# Nanobody variants against acetone carboxylase

The target is acetone carboxylase from Actinomycetota, possibly a single domain of it.

Target sequence: MSGDRGTDAVLCSAKGCRAPARWALVWNNPKLHTPDREKVWTACDEHREQLAHHLAVRSFLRRVDPLA

Starting nanobody, numbered sequentially rather than by an antibody scheme: QVQLVESGGGLVQAGGSLRLSCAASRYIFSDYARAWFRRAPGKEREFVAAISGSGGSTYYADSVKGRFTISRDHAKNTVSLQMNSLRPEDTAVYYCAIVLDDDYIYTGKGYVYWGQGTRVTVSA

Predicted structure:
Amino acid sequence: MSGDRGTDAVLCSAKGCRAPARWALVWNNPKLHTPDREKVWTACDEHREQLAHHLAVRSFLRRVDPLA
Amino acid sequence: QVQLVESGGGLVQAGGSLRLSCAASRYIFSDYARAWFRRAPGKEREFVAAISGSGGSTYYADSVKGRFTISRDHAKNTVSLQMNSLRPEDTAVYYCAIVLDDDYIYTGKGYVYWGQGTRVTVSA
């Protein structure tokens, strides 16, 4: 529901995943983004490594922050 | 859990001022963009102002430019909205937000944590 979100949660970015996000994967693609632009994917514990690896092998990953 | 606590709302006459404040529960969020949105009765939520996580750039809706100022205190993990020259059309519930991805600052879409809101009423 818009406005009041006592039950709304930030969810994992993996396609089809409905788990609450526990991690923010902060990234930037230097071919597309200015250096001060920070993009974020979110991840649950199950998908953290997979999503972080995808970004890291391309040298896009800047940091991983705990959300919970 | 992420919690945002807004304060500073109230009733004020047109032409007056209010200062809203928003504290975030976890220090990690001092590194992310913070924004204010508002919802007037019968209307959709609309963007008011934001301050980016990196660089501290500020952004304002056209309807509030020159009247509202957003600022951040990293040490207290708070963001404030100074609202001057208030008008009756500024009447709304004001929500603070943590916007995780800079691309969604204006829309309130994507990965956003929302506060519960503070009411501002501006009388003629």

All structures and binding effects here are model predictions, and experiments might show something different.

## Tyr32 to Glu

When Tyr32 in the binder's CDR1 becomes Glu, contact with the target should weaken. The tyrosine lies against target Val26 and hydrogen bonds to target Asp65, both on strands. The mutant cannot be placed reliably, but glutamate probably suffers from losing the ring and bringing a negative charge near Asp65. The starting design remains the running best.

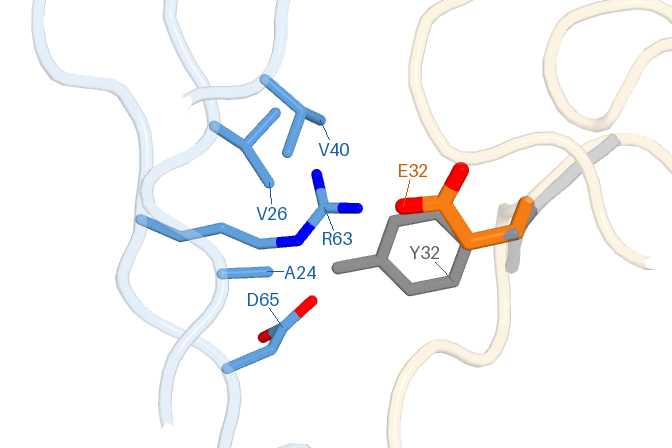
Tyr32 to Glu, laid onto the earlier pose, with the old side chain gray, the new one orange, and target residues including Val26 and Asp65 blue. Here and below, any dashes link polar atoms that lie close in one sampled model; the text goes by what most predictions agree on, which may be fewer bonds.

## Ile28 to Glu

On this prediction, Ile28 to Glu would make binding weaker. This CDR1 isoleucine rests against target Asp65, and the mutant has no dependable pose. Repulsion between two carboxylates is a plausible cause, and Ile28 stays.

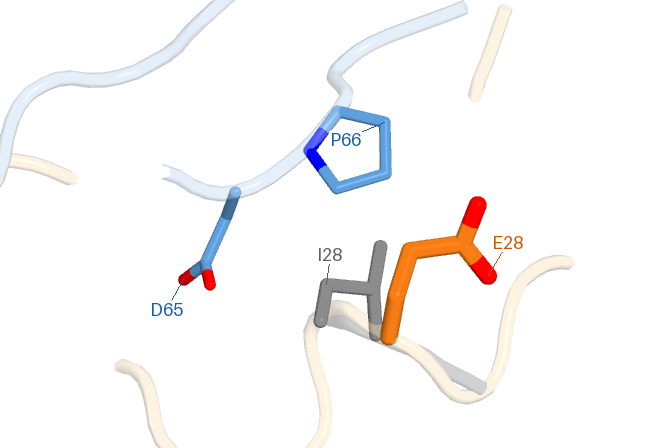
Ile28 to Glu, beside target Asp65 and Pro66.

## Ser54 to Arg

Following Ser54 to Arg in CDR2, the modelled complex is far more stable. The serine hydrogen bonds to the backbone of target Asp36. Arginine instead lies along target Glu38 and forms a salt bridge with it, which appears to outweigh its approach to the like charge of target Arg63.

Elsewhere, binder Asp102 settles against Glu38, and binder Asp31 comes close to the similarly charged target Asp65. This mutant becomes the running best.

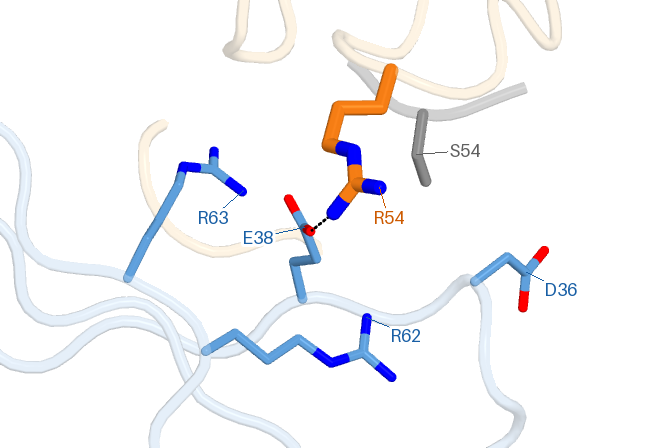
Ser54 to Arg, with target Asp36, Glu38, Arg62 and Arg63.

## Tyr32 to Glu, with Arg54 present

Tyr32 to Glu, now made on the Arg54 design, greatly worsens predicted affinity. Here the tyrosine touches both target Val26 and Asp65, keeping its hydrogen bond to the latter. Again the mutant's placement is uncertain. The CDR2 salt bridge evidently cannot compensate, and Tyr32 is retained.

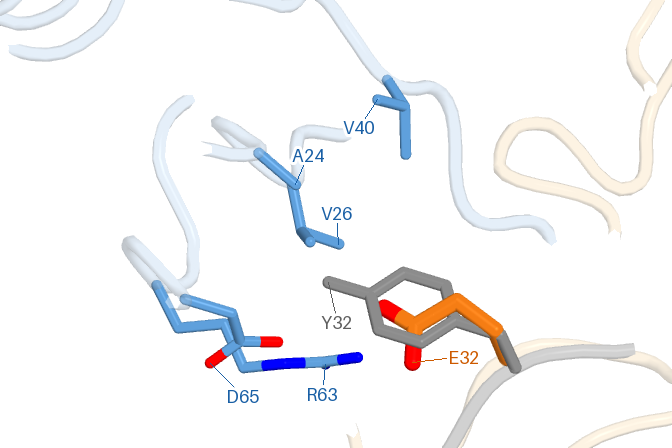
Tyr32 to Glu, overlaid on the Arg54 design's pose, near target Val26, Arg63 and Asp65.

## Tyr113 to Asn

Per the model, binding after Tyr113 to Asn falls far below that of the running best. This CDR3 tyrosine sits against target Val10, whereas asparagine makes no lasting contact, probably because it is too short and polar to cover a valine.

The effects extend to CDR1, where binder Arg26 loses its hydrogen bond to the backbone of target Leu67 and its contact with Ala68. Binder Asp31 also no longer sits near target Asp65. The edit is dropped.

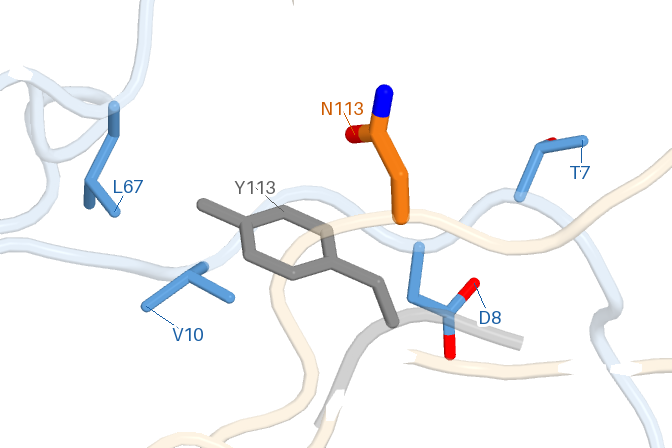
Tyr113 to Asn, with target Thr7, Asp8, Val10 and Leu67.

## Ile28 to Asp

When Ile28 to Asp is applied, the hold on the target should weaken sharply. An acid again replaces the hydrocarbon beside target Asp65, and no trustworthy pose emerges. Like the glutamate result, this suggests that negative charge is unwelcome here. Ile28 is kept.

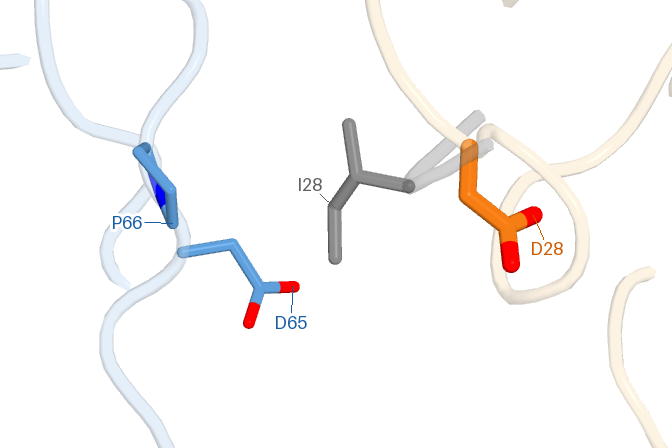
Ile28 to Asp, superimposed on the earlier pose, beside target Asp65 and Pro66.

## Ile28 to Val

Ile28 to Val would leave predicted binding about the same. Valine keeps the contact with target Asp65, so a branched nonpolar side chain one carbon smaller seems sufficient. With no clear gain, the running best keeps isoleucine.

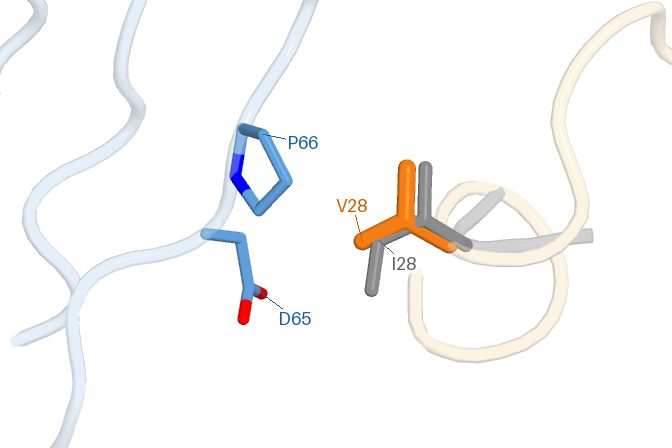
Ile28 to Val, next to target Asp65 and Pro66.

## Asp101 to Trp

Following Asp101 to Trp in CDR3, the computed complex is far less stable. The aspartate lies against target Lys39, forms a salt bridge with it and hydrogen bonds to the backbone of Val40. The mutant has no reliable pose, but tryptophan cannot supply the charge and may be too bulky beside this strand. Asp101 stays.

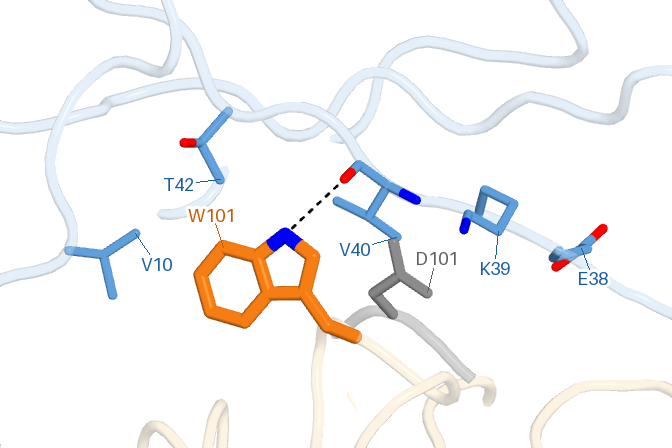
Asp101 to Trp, among target residues including Glu38, Lys39 and Val40.

## Asp31 to Arg

Asp31 to Arg in CDR1 improves predicted affinity. Reversing the charge turns a close approach between two acids into a salt bridge with target Asp65, the likely source of the gain.

The new arginine does sit near target Arg63, while binder Arg54 no longer does, and binder Phe29 loses contact with target Leu67. The running best now carries both Arg31 and Arg54.

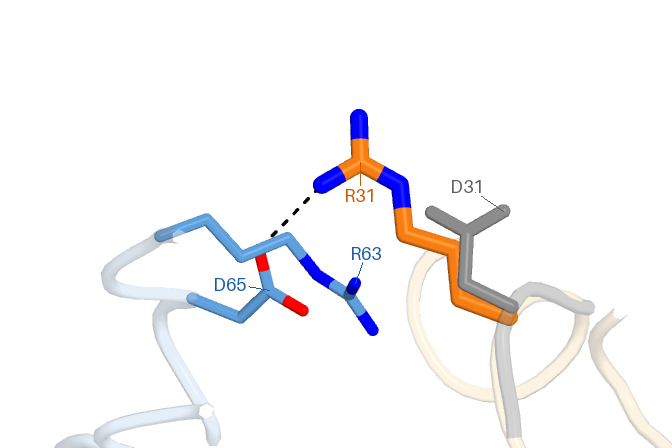
Asp31 to Arg, with target Arg63 and Asp65.

## Arg31 to Pro

Per the model, Arg31 to Pro moves binding downward from the running best. Proline only grazes target Arg63 and Asp65, and the salt bridge is gone.

Other CDR1 contacts shift too. Binder Ile28 leaves target Asp65 and joins Phe29 against target Leu67, while binder Arg26 loses target Ala68. Both the missing charge and proline's constrained backbone may contribute. Arg31 is retained.

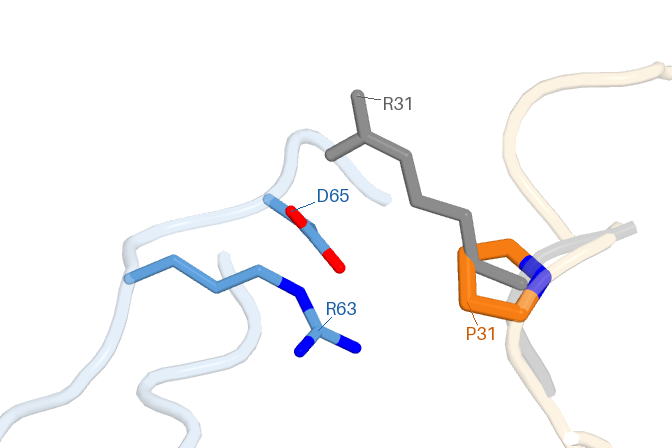
Arg31 to Pro, near target Arg63 and Asp65.

## Tyr111 to Gln

When Tyr111 in CDR3 becomes Gln, binding should weaken. The tyrosine rests on target Val10 and Thr42 and hydrogen bonds to Ser13. Glutamine still touches Val10 and hydrogen bonds to Thr42 and the backbone of target Leu11, while binder Arg31 comes against target Arg63.

These contacts do not readily explain the loss, though new hydrogen bonds may fail to repay the cost of taking an amide out of water. The edit is not carried forward.

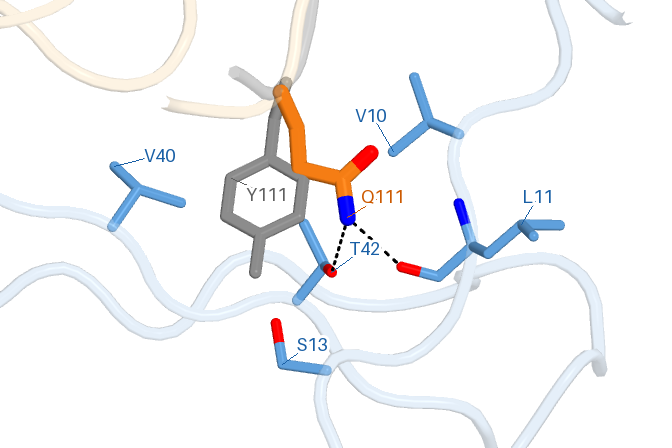
Tyr111 to Gln, with target Val10, Leu11, Ser13 and Thr42.

## Tyr111 to Ala

On this prediction, Tyr111 to Ala would make binding stronger. Alanine gives up the hydrogen bond to target Ser13 and only brushes Val10 and Thr42, so the contacts do not account for the gain. One reading that also fits glutamine is that a small side chain lets CDR3 settle without crowding or burying polar groups. Ala111 joins the two arginines in the running best.

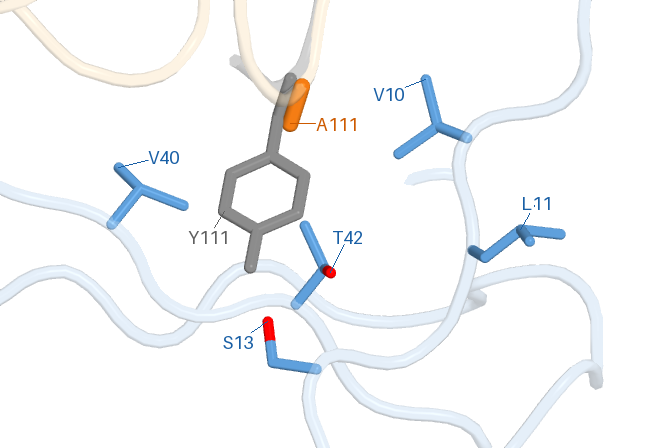
Tyr111 to Ala, with target Val10, Ser13 and Thr42.

## Ser57 to Arg

Following Ser57 to Arg in CDR2, the modelled complex is about equally stable. Serine has no consistent target contact, while arginine reaches a salt bridge with Asp36 on a target loop. An ion pair at the rim may be worth little when water competes for both charges. Ser57 stays.

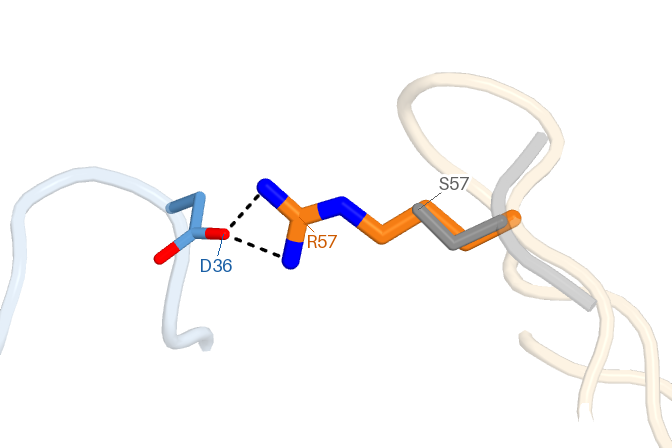
Ser57 to Arg, beside target Asp36.

## Arg54 to Ser

Returning Arg54 to Ser roughly maintains predicted affinity. In the running best, the arginine lies against target Glu38, pairs with its charge and hydrogen bonds to the backbone of Pro35, though it also approaches target Arg62. Serine holds no steady contact.

The contacts do not explain why undoing a large gain costs so little. Arg31 and Ala111 may have made the interface less dependent on CDR2, but no mutant separates their roles in this. The running best keeps Arg54.

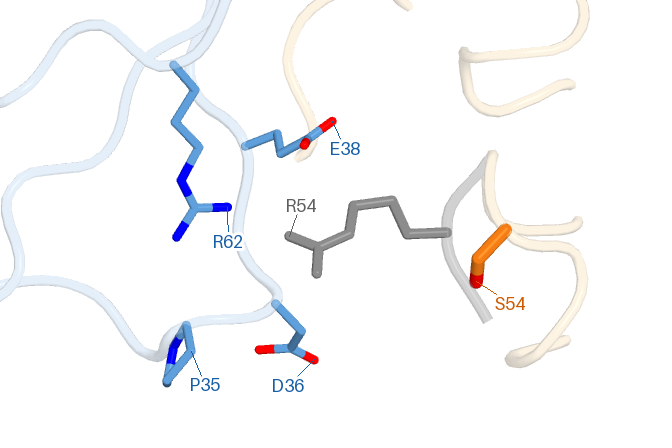
Arg54 to Ser, with target Pro35, Asp36, Glu38 and Arg62.

## Leu100 to Pro

Computed binding after Leu100 to Pro drops steeply relative to the running best. This CDR3 leucine spans target Val40 and Leu67, a nonpolar pair suited to its side chain. The mutant cannot be positioned with confidence. Proline has less reach and may distort the backbone leading into binder Asp101, and the edit is dropped.

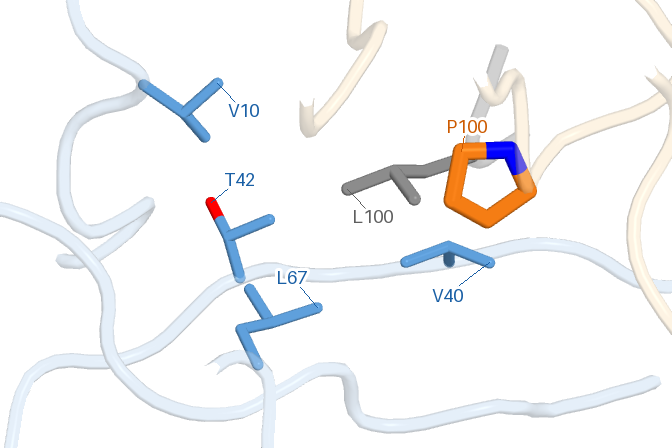
Leu100 to Pro, with target Val10, Val40, Thr42 and Leu67.

## Leu100 to Trp

When Leu100 to Trp is applied, contact with the target should weaken greatly. Leucine's fit against target Val40 and Leu67 gives way to an uncertain pose. Tryptophan is also hydrophobic, so this result and the proline one suggest that size and shape matter here. Leu100 stays.

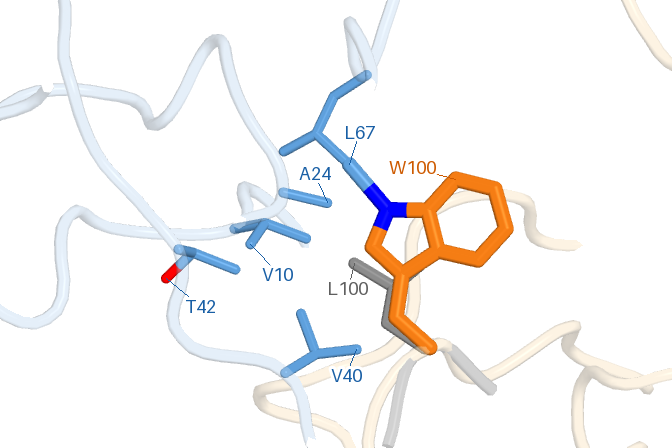
Leu100 to Trp, among target residues including Ala24, Val40 and Leu67.

## The final design and what the target favors

The best design overall combines Asp31 to Arg, Ser54 to Arg and Tyr111 to Ala. It is predicted to bind far better than the start, with moderate confidence in the modelled interface.

Final sequence: QVQLVESGGGLVQAGGSLRLSCAASRYIFSRYARAWFRRAPGKEREFVAAISGRGGSTYYADSVKGRFTISRDHAKNTVSLQMNSLRPEDTAVYYCAIVLDDDYIYTGKGAVYWGQGTRVTVSA

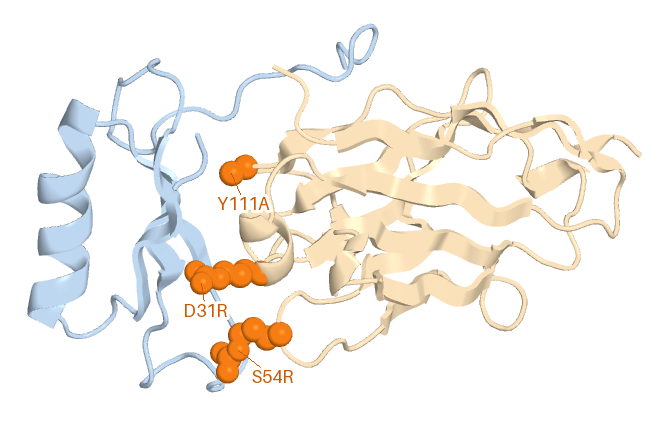
The whole final complex, with the target pale blue, the binder pale orange, and binder Arg31, Arg54 and Ala111 as orange spheres.

In CDR3, the predictions favor a medium aliphatic side chain at 100 against target Val40 and Leu67, an acid at 101 facing target Lys39, and an aromatic ring at 113 on target Val10. Binder Asp102 meets the backbone of target Glu38, and Asp103 pairs with target Arg37 and Lys39, though no mutant tests either. At 111, alanine is favored over tyrosine and glutamine despite making less contact.

In CDR1, they favor surrounding target Asp65 with a positive charge at 31, tyrosine at 32, and isoleucine or valine at 28. In CDR2, arginine at 54 facing target Glu38 helps the starting design greatly but appears dispensable in the final one, and a salt bridge from 57 adds no clear benefit.

They disfavor acids at 28, 31 and 32, proline at 31 or 100, tryptophan at 100 or 101, and asparagine in place of the ring at 113.